# Fitting a nanobody to a helical face of PF0239

How does a protein grip a surface that is part oily and part charged? Nonpolar side chains need close cover, while any polar group taken out of water needs a new hydrogen-bonding partner. A helical face of the UPF0147 protein PF0239, from Pyrococcus furiosus, poses both problems at once.

Here is the target: MIVEVVVMTNIEERINQIIQVLREQVVQDTAVPRNIRRAAEQAIEALQNKEKEPAVRAADAIAILEEISEDPNMPLHTRTIIWEVLGALEQIK

And here is our starting nanobody: AVQLQASGGGFVQPGGSLRLSCAASGFTSSIARMGWFRQAPGKEREFVSAITSLLGNTYYADSVKGRFTISRDNSKNTVYLQMNSLRAEDTATYYCAAETPSSSSGRYSFTYWGQGTQVTVSS

Predicted starting complex, target first:
């Protein structure tokens, strides 16, 4: 049996890293307020939309996350994560 | 005590390469970013490069893009600056800096600084 190896592009691998961080450190953290976890879920959905180019997916996710980026109820640790994610998304394309 | 120890500076001819290292120790808070600044005699200190802790986002001043590469060793809180294609205008003292989260302003800034290491590019 030959197993086909799917070689992800550098950009797609980067998007998957961002998705993993959002899922593991924001969506799954029940100490994070629900509106922030929901925004992270929506950003993940935007990033997974393979019918769009990576730069478009990144722009959509940026718009979602920016809406909650100044939320005063965001924990300091979560704010750091969101700022790193926004910075990473801005560098796609 | 908090320390940022920079090393790897020296003399090099134009077109040459150097690799700077910066080791962080004594931090009680997580480090959000580490980076490099430089200051030539008579000039203001300027940003060179930075790398973030979680996703490894890299940032470069326009003057060094394509020539310098920042990287990180997560297991040791150490950052590196690989400097290639060096030119005379790269001559400066290079300072390592670190940023930790701060709740007081809701924004972060580089608040910890090393002693610096001299880079001299001359024929």
């Amino acid at each position: 049996m030959i197993v086909e190896v799917v070689v992800m592009t550098n950009i797609e691998e980067r998007i998957n890293q961002i998705i993993q961080v959002l899922r593991e450190q924001v969506v799954q953290d029940t100490a994070v307020p629900r509106n922030i976890r929901r925004a992270a879920e929506q950003a993940i959905e935007a990033l997974q939309n393979k019918e769009k180019e990576p730069a478009v997916r990144a722009a959509d996710a940026i718009a979602i996350l920016e809406e909650i980026s100044e939320d005063p109820n965001m924990p300091l640790h979560t704010r750091t994560i969101i700022w790193e994610v926004l910075g990473a998304l801005e560098q796609i394309k | 005590a908090v320390q940022l120890q920079a090393s790897g500076g020296g003399f090099v001819q134009p077109g040459g390469s150097l690799r700077l290292s910066c080791a962080a120790s004594g931090f009680t808070s997580s480090i959000a970013r580490m980076g490099w600044f430089r200051q030539a005699p008579g000039k203001e200190r300027e940003f060179v490069s930075a790398i973030t802790s979680l996703l490894g986002n890299t940032y470069y001043a326009d003057s060094v893009k394509g020539r310098f590469t920042i990287s990180r060793d997560n297991s040791k809180n150490t950052v590196y600056l690989q400097m290639n294609s060096l030119r005379a205008e790269d001559t400066a003292t290079y300072y390592c800096a670190a940023e930790t989260p701060s709740s007081s302003s809701g924004r972060y800034s580089f608040t910890y600084w090393g002693q610096g290491t001299q880079v001299t590019v001359s024929s």

Every structure here is computed, and every verdict on binding comes from a prediction about the interface, with nothing measured. Numbering runs sequentially along each chain, without an antibody scheme.

In the starting model, the binder's CDR2 loop surrounds the target's E84. Binder T52 hydrogen-bonds to it, as do the backbones of L54 and L55, whose side chains cover target V21, I81 and V85. Binder N57 and T58 add hydrogen bonds to target R14 and Q91, respectively. From CDR3, P101 meets target L76, R107 lies against target W83, and Y108 hydrogen-bonds to target T80. Each variant is built on the best design so far, which we call the working design.

## F110→Y

We begin with F110→Y in CDR3, and the modelled interface deteriorates. The phenylalanine has no consistent contact with the target, yet with an added hydroxyl the binder can no longer be placed reliably. The contacts do not explain this, and we keep F110.

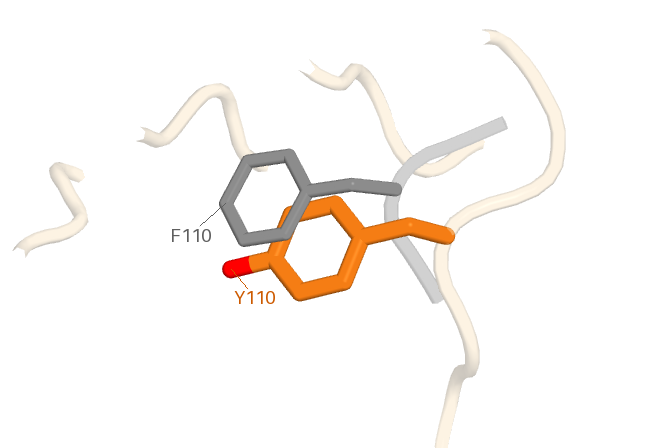
The F110→Y edit, with the old side chain gray and the new one orange; target residues, blue in close-ups, are too distant to appear here. Throughout, dashed lines are the polar contacts of just the one model drawn; the text follows the consensus of the predictions, so the two can differ.

## R107→M

With R107→M, also in CDR3, the nanobody is predicted to bind better. The arginine rests against target W83, whereas the uncharged methionine finds no lasting partner. A contact disappears, so the contacts offer no reason for the gain. M107 enters the working design.

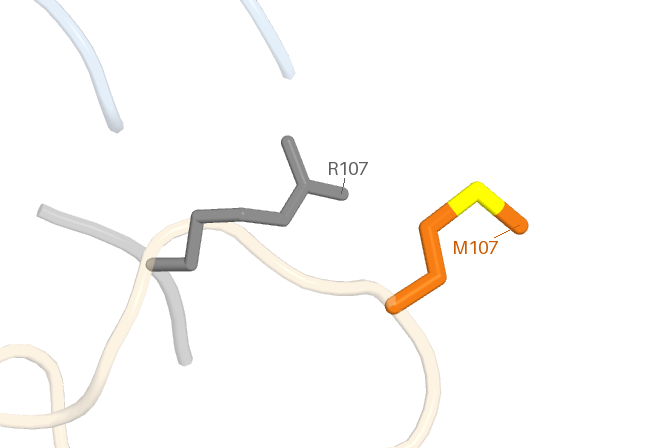
The R107→M edit, with the old binder laid onto the new pose and no target residue near enough to draw.

## L54→W

In CDR2, L54→W is slightly favored by the calculation. Tryptophan keeps the leucine's contacts with target I81 and E84, including the backbone hydrogen bond, and trades target V21 for Q25 and H77. The broad ring may suit these more polar neighbors, though the benefit is small. We carry W54 forward.

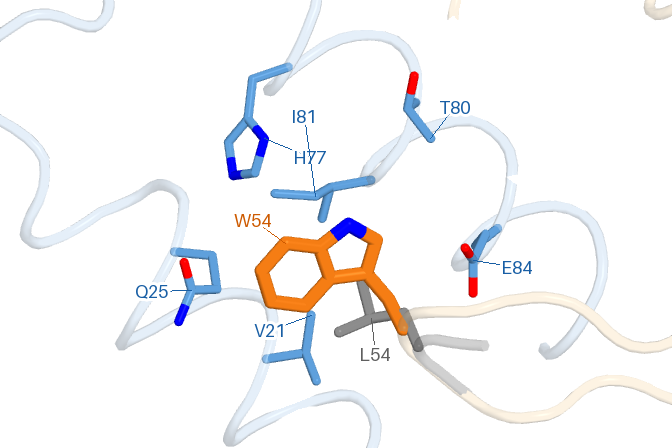
The L54→W edit among target V21, Q25, H77, T80, I81 and E84.

## A32→Y + S103→R

The pair A32→Y + S103→R is predicted to weaken binding. In CDR1, A32 only grazes target T80 and E84, while tyrosine settles against both and against W83. In CDR3, S103 brushes target L76 and R79, and arginine holds on to neither. Added packing at one position does not guarantee a better whole, and this variant cannot separate the two effects. Neither edit is kept.

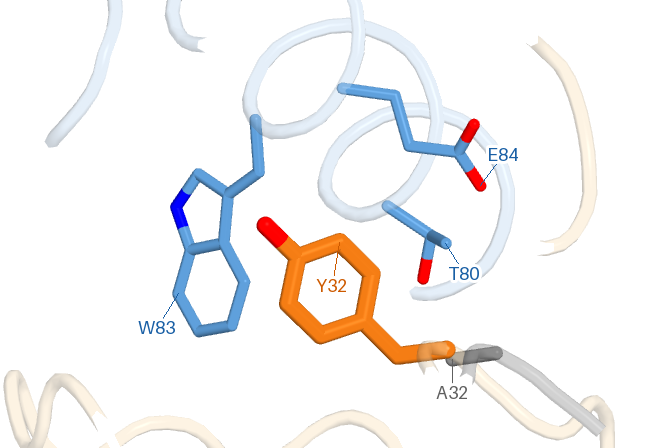
The A32→Y edit beside target T80, W83 and E84.

## S53→Y + Y59→H

Making S53→Y + Y59→H in CDR2 leaves predicted binding about the same. Position 53 hydrogen-bonds to target E84 through its backbone, which may be why a much larger side chain is tolerated. Histidine at 59 gives up the tyrosine's faint contact with target G87 and Q91. Nearby, binder L55 gains contact with target A88, while binder T58 loses its bond to target Q91. The working design stands.

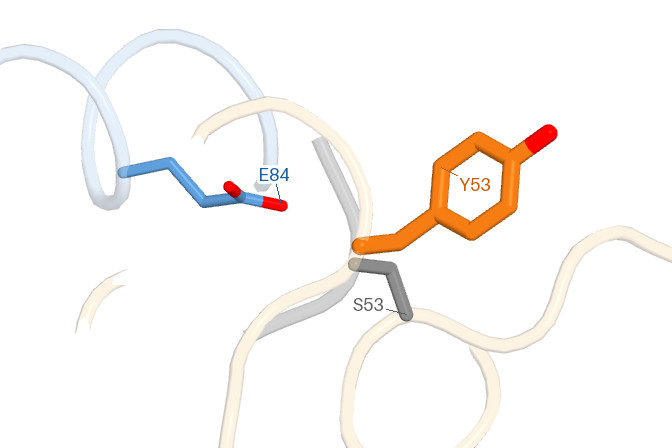
The S53→Y edit with target E84.

## W54→L + S103→R

Under W54→L + S103→R, the modelled interface deteriorates. Leucine returns to target V21 and lets go of Q25 and H77, and binder S53 loses its backbone bond to target E84. The arginine merely skims target L76 and W83. Undoing the tryptophan's small advantage probably accounts for some of the loss, and the arginine may add to it. We keep W54 and S103.

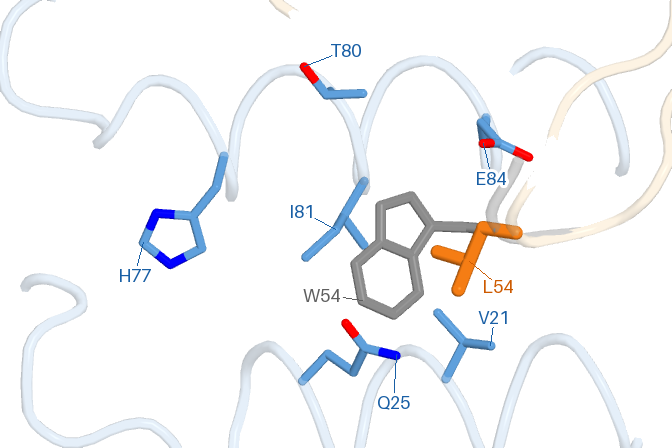
The W54→L edit among target V21, Q25, H77, T80, I81 and E84.

## S105→W

S105→W in CDR3 makes no appreciable difference to predicted binding. Serine hardly reaches target W83, whereas tryptophan lies against both R79 and W83, and binder R33 also comes into contact with that target tryptophan. So more surface is touching, for no evident return. We stay with serine.

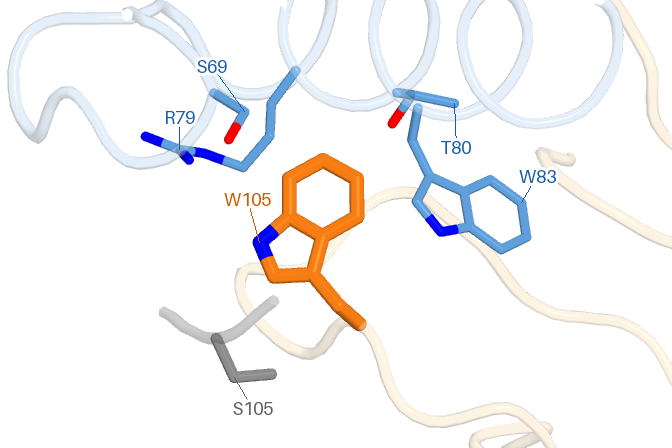
The S105→W edit near target S69, R79, T80 and W83, with the old binder laid onto the new pose.

## T52→K + G106→L

The variant T52→K + G106→L is predicted to bind far worse. In CDR2, T52 both nestles against target E84 and hydrogen-bonds to it, while G106 in CDR3 has no regular partner. After the edits, the model finds no dependable arrangement of the complex.

You might expect lysine to suit a glutamate, but it may be too long for the space threonine fills. Replacing glycine could also restrict the shape of CDR3. Either could be responsible, and we keep neither.

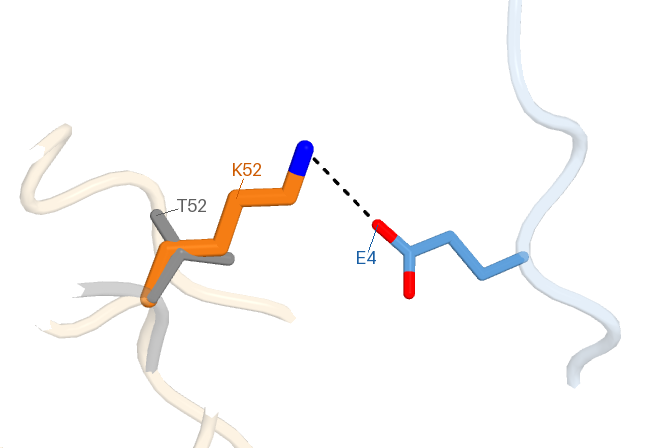
The T52→K edit with target E4, the old binder laid onto the new pose.

## W54→N

With W54→N, the modelled interface holds roughly level. Asparagine loses target Q25 and H77 but stays against I81 and E84, keeps the backbone bond, and adds a side-chain hydrogen bond to E84. Elsewhere, binder Y108 gains a bond to target T80, while binder S53 and T58 lose theirs to target E84 and Q91. Polar bonding may be making up for lost ring contact, suggesting that this position does not require bulk. W54 remains.

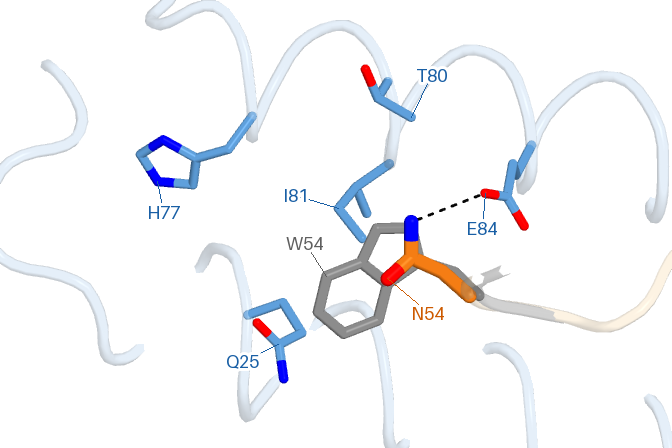
The W54→N edit among target Q25, H77, T80, I81 and E84.

## R33→Q + S102→Y

When we make R33→Q + S102→Y, the modelled interface improves. Position 33 in CDR1 has no persistent target contact before or after. In CDR3, S102 only brushes target L76 and R79, while tyrosine sits against L76, and the neighboring binder P101 shifts from target L76 to H77.

An aromatic ring is a plausible cover for a leucine, but removing the charge at 33 could matter too. The pair shares the credit, and both edits join the working design.

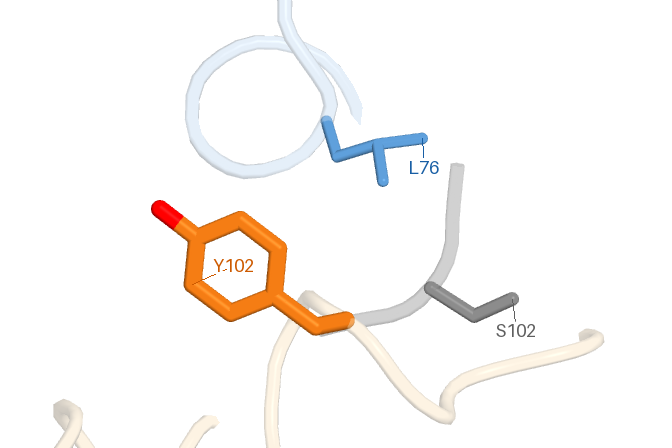
The S102→Y edit beside target L76, with the old binder laid onto the new pose.

## P101→E + S103→R

The calculation strongly disfavors P101→E + S103→R. Beforehand, binder P101 rests on target H77 and T80, and S103 now has no stable contact. Afterward, the binder's placement is uncertain. Losing proline removes a compact nonpolar surface and a restraint on the backbone, which may unsettle CDR3, although the arginine could contribute as well. Both edits are dropped.

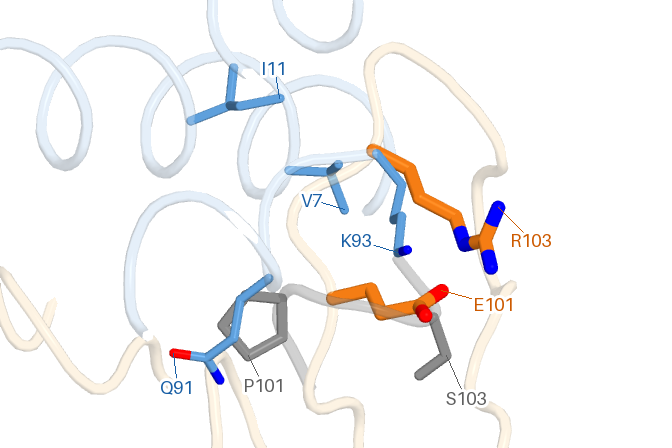
The P101→E + S103→R edits with target V7, I11, Q91 and K93, the old binder laid onto the new pose.

## I31→K + S103→R

Combining I31→K + S103→R is predicted to weaken binding greatly. Neither residue at CDR1 position 31 engages the target consistently, and the arginine only grazes target L76 and T80.

The larger changes lie elsewhere. Binder P101 stops resting on target H77 and T80 and instead forms a backbone bond to T80, and binder L55 loses target Q17. Meanwhile, binder S53 gains a hydrogen bond to target E84, and binder W54 reaches target T80. Perhaps the lost packing outweighs these gains. The working design is unchanged.

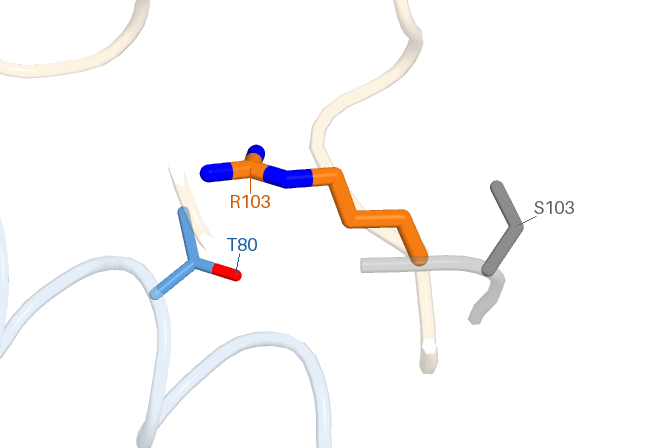
The S103→R edit beside target T80.

## S103→R

On its own, S103→R gives a nanobody predicted to bind worse. Neither serine nor arginine makes a lasting target contact here. However, binder P101 parts from target H77, and binder M107, which by now lies on target W83, loses that contact while binder T52 picks it up.

This time the cost belongs to the arginine. It appears indirect, perhaps because a long, charged side chain shifts CDR3. We keep S103.

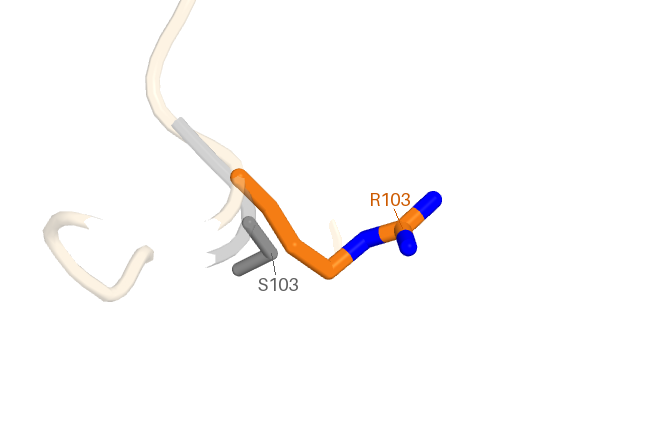
The S103→R edit, with no target residue near enough to draw.

## P101→K + M107→Y

With P101→K + M107→Y, the modelled interface deteriorates sharply. The edits replace the proline lying on target H77 and T80 and the methionine on target W83, and no trustworthy pose emerges. Charges of either sign at 101 have now accompanied large losses, which suggests that proline's shape matters, though each came with a second edit. We retain neither change.

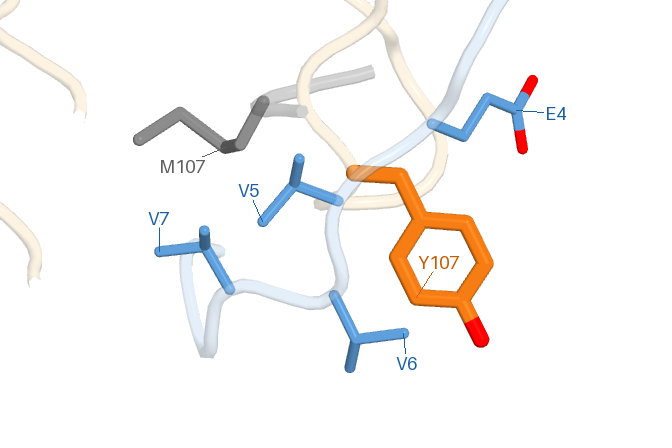
The M107→Y edit with target E4, V5, V6 and V7, the old binder laid onto the new pose.

## A32→Y + M107→R

Together, A32→Y + M107→R are predicted to strengthen binding greatly. Tyrosine again turns alanine's glancing contact into close packing against target T80, W83 and E84. Arginine keeps the methionine's contact with target W83 and adds a salt bridge to target E90, a natural fit for a long side chain with a positive tip.

Notice that Y32 was disfavored when paired with R103, and that R107 earlier made no such bridge and lost to methionine. Their value seems to depend on the surrounding residues, and we cannot divide the gain between them. Both are kept.

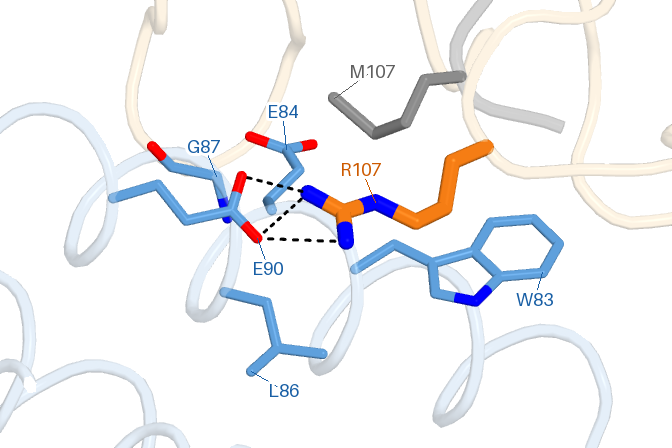
The M107→R edit among target W83, E84, L86, G87 and E90.

## A32→Y + R33→Q + L54→W + S102→Y

That last variant is the best overall, with a confidently modelled interface, and it is predicted to bind far better than the start. Position 107 is back to arginine, so the net edits are A32→Y + R33→Q + L54→W + S102→Y.

Here is its sequence: AVQLQASGGGFVQPGGSLRLSCAASGFTSSIYQMGWFRQAPGKEREFVSAITSWLGNTYYADSVKGRFTISRDNSKNTVYLQMNSLRAEDTATYYCAAETPYSSSGRYSFTYWGQGTQVTVSS

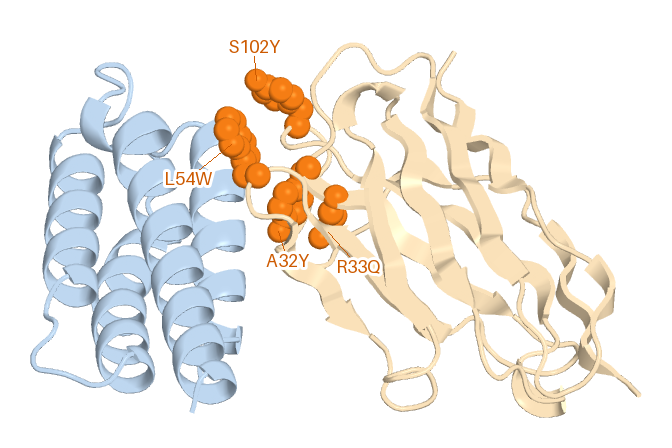
The whole final complex, with the target pale blue, the binder pale orange and the side chains that differ from the start as orange spheres.

## What this target wants from a binder

The predictions favor a CDR2 that surrounds target E84 with hydrogen bonds, from a small hydroxyl-bearing T52 and the backbone of binder positions 53 to 55. Nonpolar L55 covers target I18, V21 and V85, while binder N57 and the backbone of T58 bond to target R14 and Q91. Binder position 54 is permissive: tryptophan is slightly preferred to leucine, and asparagine does about as well as tryptophan.

Around that core, the favored combination puts aromatic Y32 against target T80, W83 and E84, compact P101 against target H77 and T80, and aromatic Y102 on target L76. Long, positive R107 spans target W83 and E90, and binder position 33 is a neutral glutamine. Support for these choices comes largely from paired edits.

The calculations argue against arginine at binder position 103 and tyrosine at 110. They also disfavor variants with a charge at 101, lysine at 31, or lysine at 52 alongside leucine at 106, although none of those edits is isolated. Extra bulk at 105 brings no predicted benefit, so judge each new contact by how the whole modelled interface responds.